Researcher: The target is a MoaD/ThiS family protein from an unclassified Flammeovirga, possibly a single domain of it: MKILLFGITKDIIGSSTLDFSIDQTDLTSESLLGILKEKYPELSKLRSIALAVNGEHANGTEVISDRDEVALIPPMSGG

The starting binder is a nanobody: QVQLQESGGGLVQAGGSLRLSCAASGTTSDIYSMGWYRQAPGKEREFVATILLLGTTRYADSVKGRFTISRDNAKNTVYLQMNSLKPEDTAVYYCAVKTAGGGDYLYWGQGTQVTVSS

Predicted starting complex, target first:
Amino acid sequence: MKILLFGITKDIIGSSTLDFSIDQTDLTSESLLGILKEKYPELSKLRSIALAVNGEHANGTEVISDRDEVALIPPMSGG
Amino acid sequence: QVQLQESGGGLVQAGGSLRLSCAASGTTSDIYSMGWYRQAPGKEREFVATILLLGTTRYADSVKGRFTISRDNAKNTVYLQMNSLKPEDTAVYYCAVKTAGGGDYLYWGQGTQVTVSS
């Protein structure tokens, strides 16, 4: 699957998309975000970072499939 | 900053068709979702359709099978093909764009009037 990248996450990862292979049964959005933070530790330095699954912010319990449109949402710009 | 310009609204007879367009300009590199909402007089703005960057779509039940959303990512333009129009589709139609570059920002167009006469 492709994970869509926006804003500073493009700079951290070095592209506008990230290819990800789902090898796990019942991969959750929480687990996916954890895997991404482990592989790309700079993501853990962001004040907040979230996944969107099919256009909606994930709460961590969503099961991800190859058919889902997944995006990595960087933190809001400071006000 | 994203600016939105809708076009294609107008007056049409029931059973007819219209095609709405909305062009996004400005800082468009982080546009994630594009869509349409509508607001009839005296009613709240309601969701019509949305399309995501890779083409995933969602429709309100009231328009499924009659309306089709599409987008051209090269032109940063979203379209709404409205077929089998009914008087209850009469509303101001607003383009909406969600960006994801610095968190979620939602931008609105000024709206285009669609009037369906019986």

Where do they meet?

Modeller: Numbering each chain sequentially, the site spans target strands carrying Leu4, Ala52, Ala71 and Ile73, and nearby loops. The binder's CDR1 loop sits around target Phe6, CDR2 gathers at target Glu69, and CDR3 reaches target Phe6, His57 and Pro74. All structures and binding effects here are computed, and none has been tested experimentally.

Researcher: The starting binder is our template, meaning the best design so far. What happens with tryptophan in place of Tyr32, tryptophan in place of Gly102 and phenylalanine in place of Tyr105?

Modeller: Tyr32 lies against target Leu4, Phe6, Gly55 and Ala71, Gly102 grazes target Pro74 through Ser77, and Tyr105 has no lasting contact. The mutant scores above the template and replaces it. Trp32 keeps the tyrosine's partners and adds target Ala52 and Glu69, hydrogen bonding to the latter. Trp102 rests on target Pro75 and Met76, Phe105 stays clear, and hydrogen bonds to target Pro74 and His57 disappear. The broader ring at 32 may fill the site better, but the mutations aren't separated here.

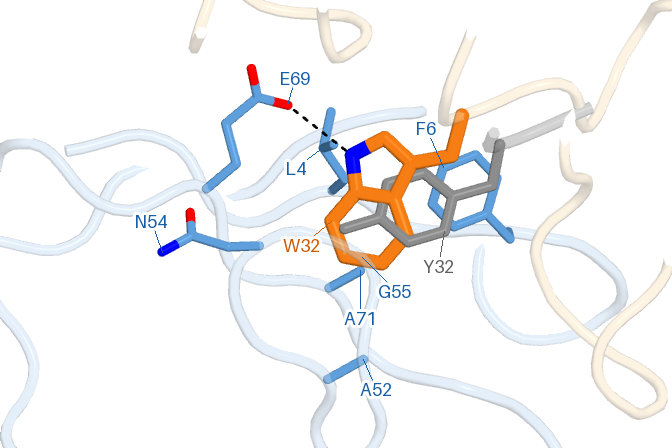
Tryptophan (orange) in place of binder Tyr32 (gray), with target residues in blue, including Leu4, Phe6, Ala52 and Glu69. The close-ups each come from a single predicted structure, whose polar contacts are dashed; the discussion ignores those that don't recur across predictions.

Researcher: What about glycine in place of Trp102, restoring the original residue?

Modeller: That takes the ring off target Pro75 and Met76. It is predicted to be helpful and is carried forward. Gly102 makes a backbone hydrogen bond with target Met76, and binder Asp104 regains its bond to target His57. The bulky ring probably hindered the loop, so the earlier gain seems to belong to Trp32, Phe105 or both.

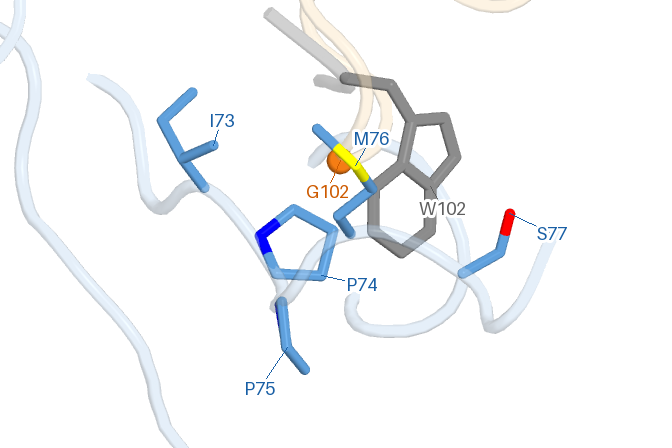
Glycine in place of binder Trp102, beside target Ile73 through Ser77.

Researcher: And histidine in place of Leu54?

Modeller: Leu54 touches target Leu4 and Glu69, and its backbone hydrogen bonds to that glutamate. Predicted affinity is far lower, so leucine stays. The mutant can't be placed reliably on the target, leaving no contacts to explain the result. A polar ring may be a poor neighbor for target Leu4.

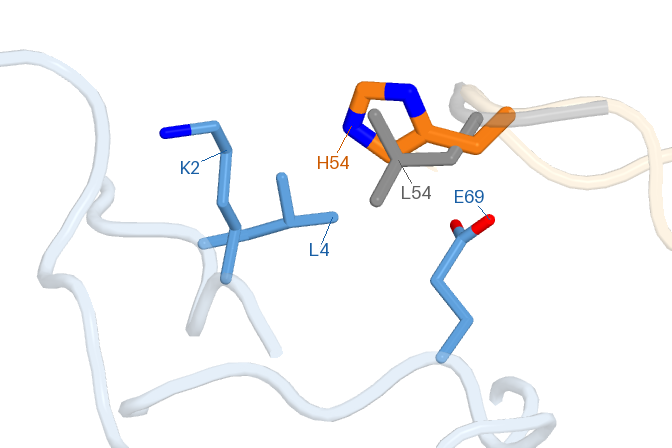
Histidine in place of binder Leu54, with target Lys2, Leu4 and Glu69.

Researcher: How does leucine in place of Asp30 fare?

Modeller: Asp30 leans on target Phe6, hydrogen bonds to the backbone of target Gly7 and forms a salt bridge with target Lys10. The mutation is predicted to be very damaging and is dropped. No trustworthy arrangement of the complex emerges, but leucine can supply neither polar interaction, which is a plausible cause.

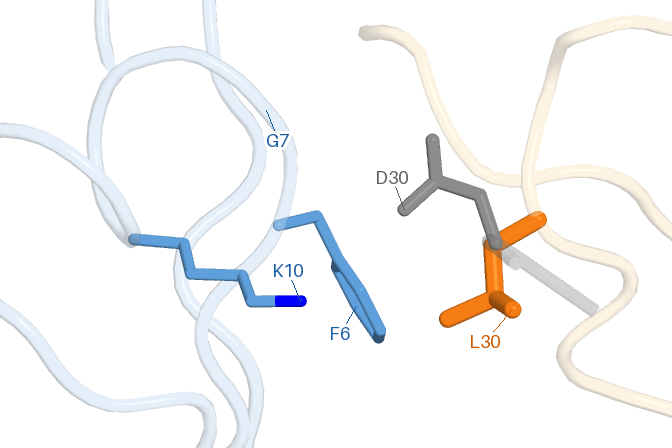
Leucine in place of binder Asp30, near target Phe6, Gly7 and Lys10.

Researcher: And leucine in place of Asp104?

Modeller: Asp104 hydrogen bonds to target His57. The mutation is predicted to be advantageous and joins the template. Leu104 nestles against target Glu56, His57 and Ile73, while binder Trp32 gains target Val53, Val70 and Ile73. Hydrogen bonds from binder Ser29 and Gly102 are lost, suggesting that fuller nonpolar packing outweighs some polar contacts here.

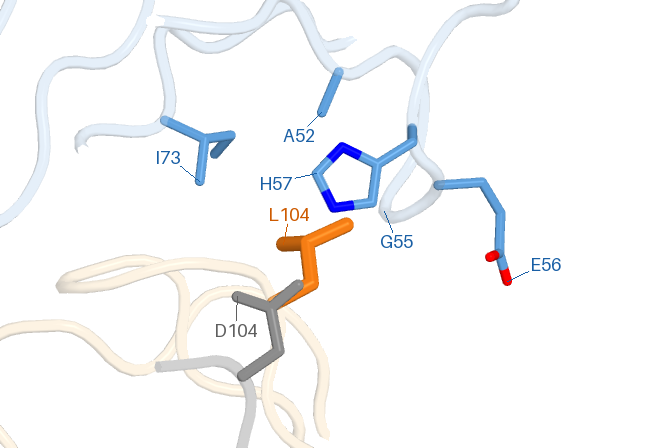
Leucine in place of binder Asp104, with target Glu56, His57 and Ile73.

Researcher: Take tyrosine in place of Leu53, phenylalanine in place of Leu54 and lysine in place of Gly101 together.

Modeller: Both leucines touch target Leu4 and bond through their backbones to target Glu69, and Leu53 also meets target Phe6. Gly101 brushes target Phe6, Gly7, Pro74 and Pro75. This mutant scores far below the template, which stands. The backbone bonds survive and Phe54 reaches target Lys2, but Tyr53 loses target Phe6, binder Trp32 loses target Ile73, and Lys101 makes only glancing contact. The rings may fit less well than leucine, though no single mutation can be blamed.

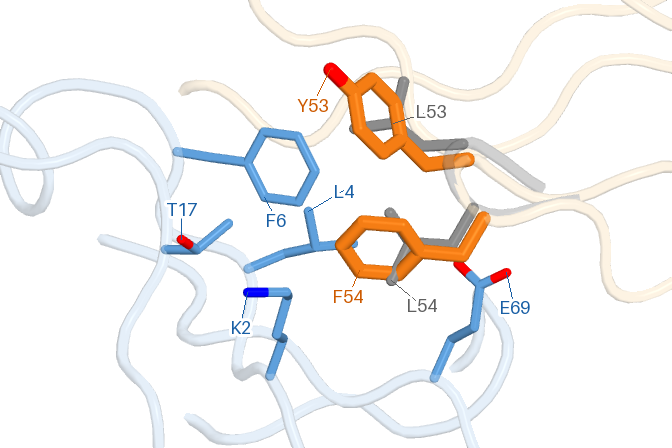
Phenylalanine in place of binder Leu54 and tyrosine in place of Leu53, with target Lys2, Leu4, Phe6 and Glu69.

Researcher: What about leucine in place of Ser29, phenylalanine in place of Leu53 and methionine in place of Leu104?

Modeller: On the target, Ser29 skims Lys10, Leu53 covers Leu4 and Phe6, and Leu104 meets Glu56, His57 and Ile73. The combination is predicted to be harmful and isn't kept. Met104 adds target Ala52 and Gly55, but Leu29 finds no stable partner and Phe53 loses target Phe6. That loss might outweigh the added packing, although the effects are entangled.

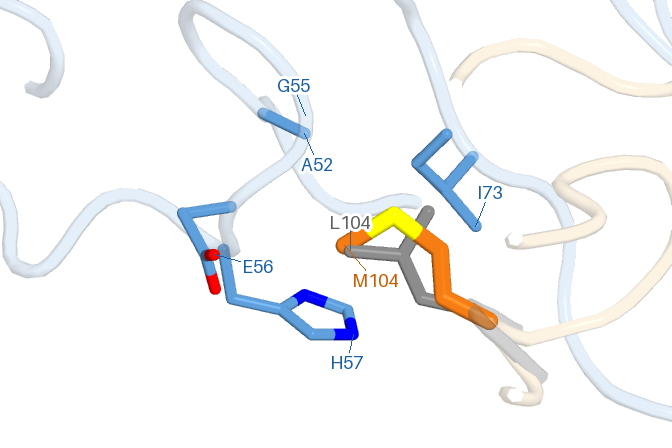
Methionine in place of binder Leu104, among target Ala52, Gly55, Glu56, His57 and Ile73.

Researcher: And valine in place of Ile31?

Modeller: Ile31 has only a faint contact with target Phe6. The mutation is predicted to be harmless, scoring about level with the template, which keeps isoleucine. Valine touches just as lightly, so the missing carbon probably did little at the interface.

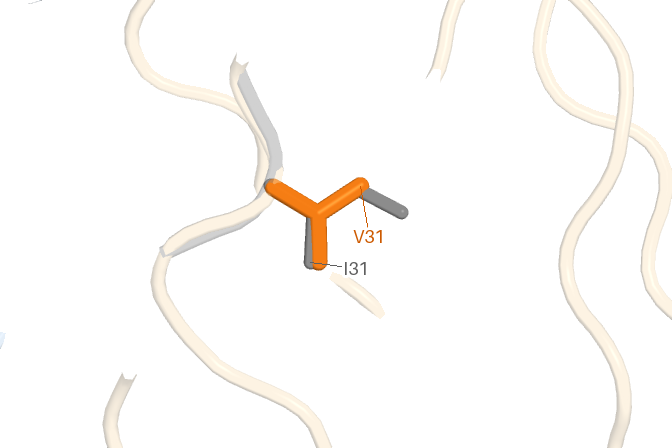
Valine in place of binder Ile31, with no target residue near enough to be drawn.

Researcher: What does aspartate in place of Leu52 do?

Modeller: Leu52 rests against target Asn54 and Glu69. Predicted affinity is much lower, and the template is unchanged. Asp52 loses target Asn54 and puts its negative charge beside that of target Glu69. Repulsion likely compounds the loss of packing.

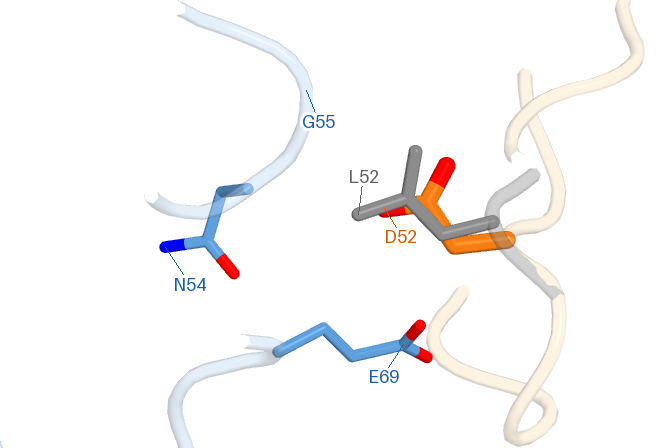
Aspartate in place of binder Leu52, near target Asn54, Gly55 and Glu69.

Researcher: Suppose we have glycine in place of Leu52, phenylalanine in place of Leu53 and phenylalanine in place of Gly101.

Modeller: Leu52 meets target Asn54 and Glu69, Leu53 meets target Leu4 and Phe6, and Gly101 hovers by the target loops around Gly7 and Pro74. The set is predicted to be very harmful and is discarded. Gly52 hardly reaches target Glu69, Phe53 lacks the target Phe6 contact, and Phe101 settles on target Gly7. Thinner CDR2 packing is a reasonable explanation, but each mutation's share is unknown.

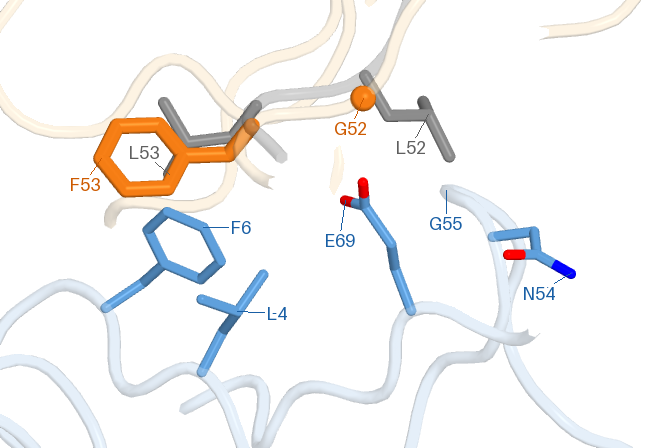
Phenylalanine in place of binder Leu53 and glycine in place of Leu52, with target Leu4, Phe6, Asn54 and Glu69.

Researcher: And isoleucine in place of Gly101, alone?

Modeller: Glycine only brushes target Phe6, Gly7, Pro74 and Pro75. The mutant scores below the template, so glycine remains. Ile101 presses against target Phe6, Pro74 and Met76, and CDR3 gains backbone hydrogen bonds. However, binder Trp32 loses target Val70 and Ile73, and binder Gly55 loses its bond to target Glu69. Bulk here may shift the other loops out of position.

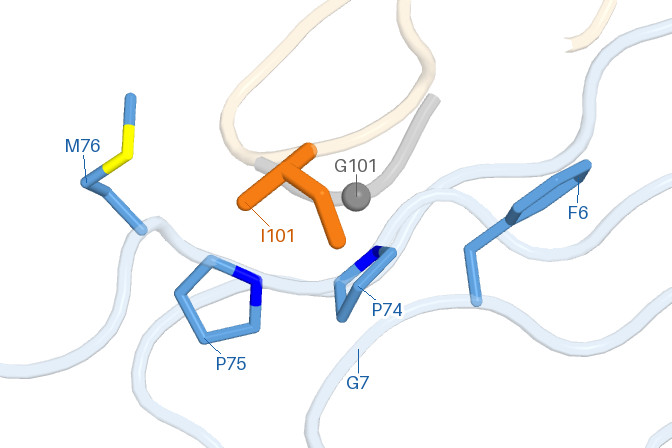
Isoleucine in place of binder Gly101, with target Phe6, Gly7, Pro74, Pro75 and Met76.

Researcher: How about glutamine in place of Ala100?

Modeller: Ala100 sits against target Phe6. The mutation is predicted to be strongly damaging and is left out. Gln100 extends to target Ile73 and Pro74, while binder Trp32 and Leu104 both lose that isoleucine and binder Gly103 loses its backbone bond to that proline. The longer side chain seems to displace its neighbors.

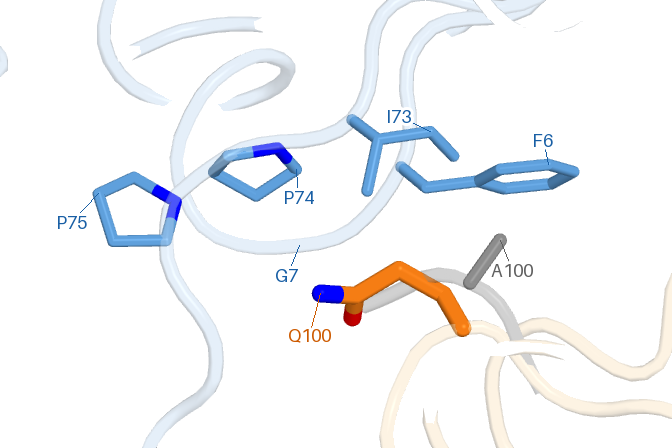
Glutamine in place of binder Ala100, beside target Phe6, Ile73 and Pro74.

Researcher: What follows from tyrosine in place of Leu53, valine in place of Gly103 and alanine in place of Leu104?

Modeller: Leu53 touches target Leu4 and Phe6, Gly103 bonds backbone to backbone with target Pro74, and Leu104 covers target Glu56, His57 and Ile73. Predicted affinity is far lower, so none is adopted. Tyr53 loses target Phe6, Val103 trades the bond for contact with target Met76, and Ala104 has no consistent partner. Any of these losses could contribute.

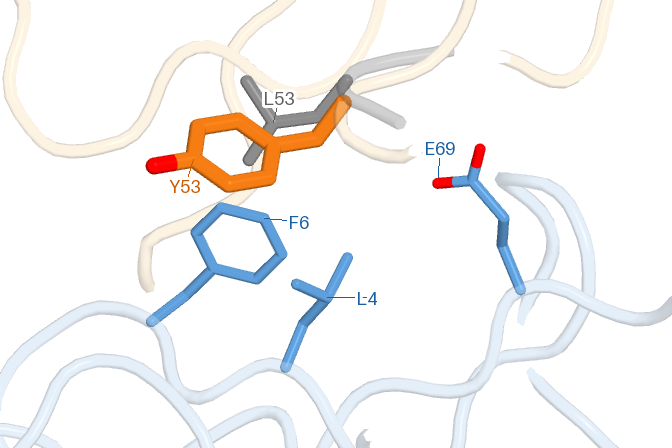
Tyrosine in place of binder Leu53, with target Leu4, Phe6 and Glu69.

Researcher: And valine in place of Ala100?

Modeller: Alanine offers just a methyl group to target Phe6. The mutant scores far below the template and is set aside. Val100 keeps that contact and adds target Ile73, but binder Trp32 loses that isoleucine, and the bond to target Pro74 moves from binder Gly103 to Gly102. Even a small branch appears to crowd this spot.

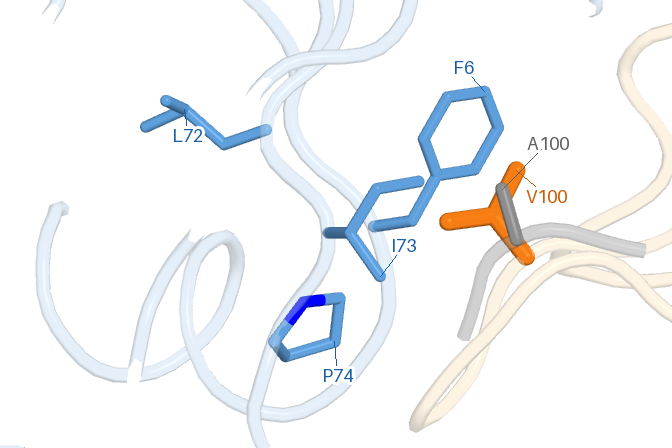
Valine in place of binder Ala100, near target Phe6, Leu72, Ile73 and Pro74.

Researcher: What about asparagine in place of Trp32?

Modeller: Trp32 spans target Leu4, Phe6, Ala52 through Gly55, Glu69 through Ala71, and Ile73, and hydrogen bonds to the glutamate. The mutation is predicted to be severely harmful, so tryptophan stays. Asn32 retains only target Phe6, and binder Leu53 loses its backbone bond to target Glu69. A small polar side chain presumably leaves this broad, largely nonpolar surface unfilled.

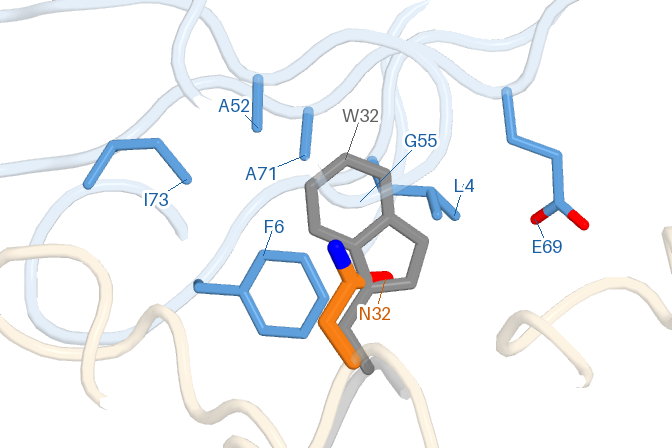
Asparagine in place of binder Trp32, with target Leu4, Phe6, Ala52, Glu69, Ala71 and Ile73.

Researcher: How does leucine in place of Ala100 compare?

Modeller: The alanine's partner is target Phe6. Predicted affinity is much lower, and alanine is retained. Leu100 touches target Phe6 and Ile73, while binder Trp32 loses target Val70 and Ile73, and binder Asp30 loses its salt bridge. Glutamine, valine and leucine all take target Ile73 from the tryptophan, which points to size more than polarity.

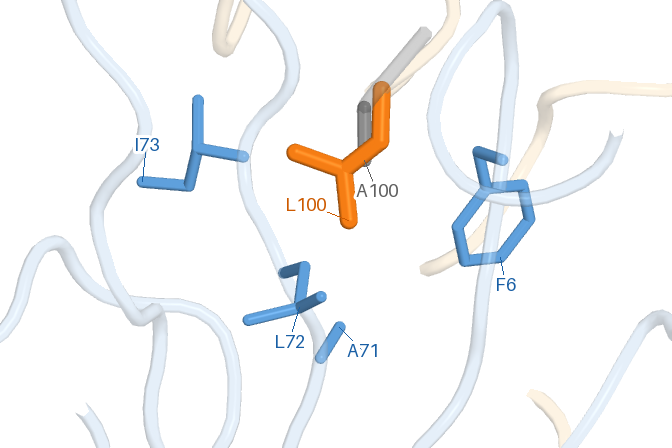
Leucine in place of binder Ala100, beside target Phe6, Ala71, Leu72 and Ile73.

Researcher: And tyrosine in place of Asp30?

Modeller: Asp30 engages target Phe6, the backbone of target Gly7 and the charge of target Lys10. The mutation is predicted to be damaging and isn't carried forward. Tyr30 merely lies against target Gly7, with neither hydrogen bond nor salt bridge, and binder Trp32 loses target Ile73. The setback is smaller than with leucine, but both suggest that the carboxylate matters.

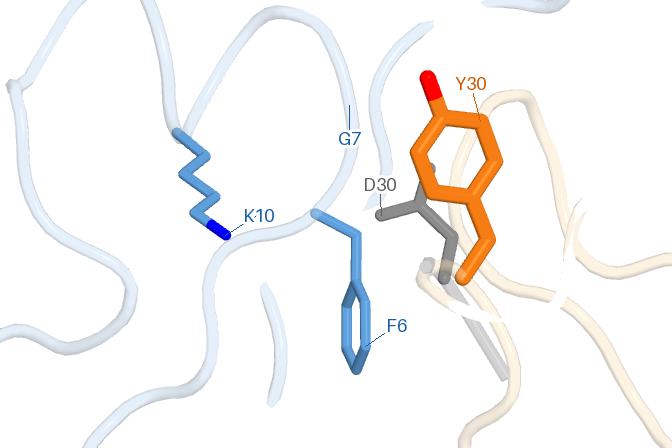
Tyrosine in place of binder Asp30, with target Phe6, Gly7 and Lys10.

Researcher: What does serine in place of Leu104 do?

Modeller: Leu104 lies across target Glu56, His57 and Ile73. The mutant scores far below the template, which keeps leucine. Ser104 scarcely reaches target His57, binder Trp32 loses target Val53 and Val70, and binder Gly55 loses its bond to target Glu69. As the comparison with aspartate suggests, nonpolar bulk here probably both covers the target and helps seat the tryptophan.

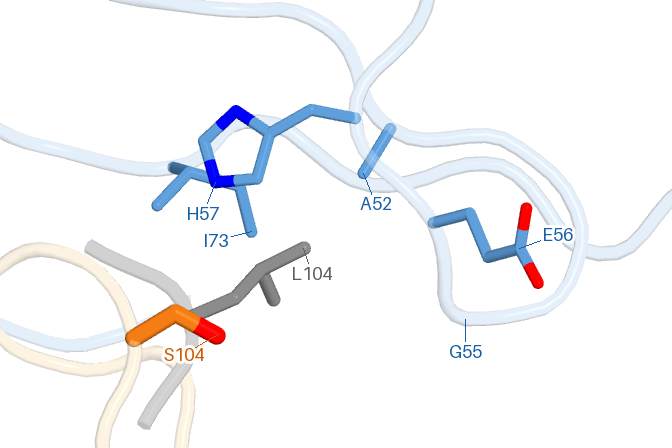
Serine in place of binder Leu104, near target Glu56, His57 and Ile73.

Researcher: And histidine in place of Thr56?

Modeller: Thr56 touches target Glu69 and hydrogen bonds to it through backbone and side chain. The mutation is predicted to be tolerated, with no clear change, so the template stands. His56 keeps the backbone bond, gives up the side-chain bond and adds contact with target Asn54. Gain and loss may roughly cancel.

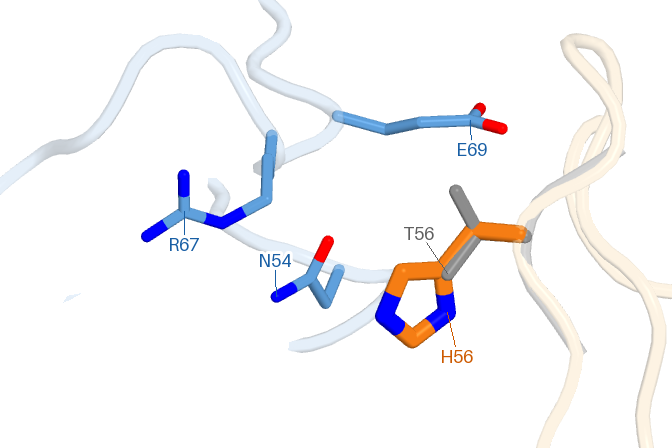
Histidine in place of binder Thr56, with target Asn54, Arg67 and Glu69.

Researcher: Which design is best overall?

Modeller: The one with tryptophan in place of Tyr32, leucine in place of Asp104 and phenylalanine in place of Tyr105. Its predicted affinity is far higher than the starting binder's, and its interface is modelled with confidence. Its sequence is: QVQLQESGGGLVQAGGSLRLSCAASGTTSDIWSMGWYRQAPGKEREFVATILLLGTTRYADSVKGRFTISRDNAKNTVYLQMNSLKPEDTAVYYCAVKTAGGGLFLYWGQGTQVTVSS

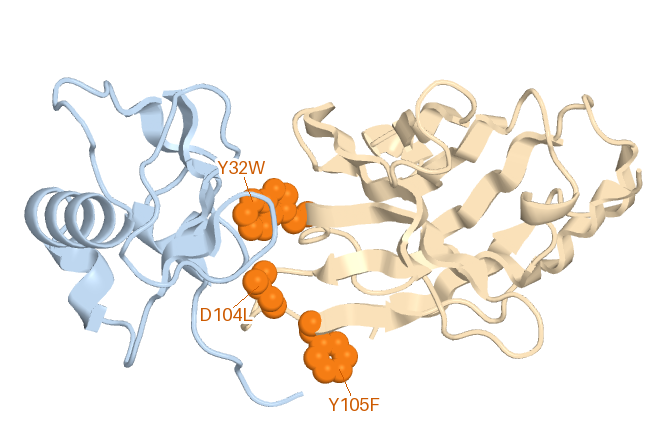
The whole final complex, with the target pale blue, the binder pale orange and side chains that differ from the start as orange spheres.

Researcher: So what does this target want from a binder?

Modeller: The predictions favor tryptophan at binder position 32, spread over the target's strands, and leucine at 104, against target Glu56, His57 and Ile73. They favor aspartate at 30, facing target Lys10 and Gly7, and leucines at 52, 53 and 54, with the CDR2 backbone hydrogen bonding to target Glu69. Binder Lys98 forms a salt bridge with target Glu56, though no mutant tests it. In CDR3 they prefer alanine at 100 and glycine at 101 and 102, while binder Gly103 supplies a backbone bond to target Pro74. Valine at 31 and histidine at 56 appear tolerated, and the contribution of binder Phe105 is unresolved.

They argue against negative charge at 52, histidine at 54, losing the carboxylate at 30, small polar residues at 32 or 104, and added bulk at 100 through 102. Aromatic rings at 53 are suspect too, though they appear only alongside other mutations. Above all, they disfavor new contacts that come at the expense of the packing around binder Trp32.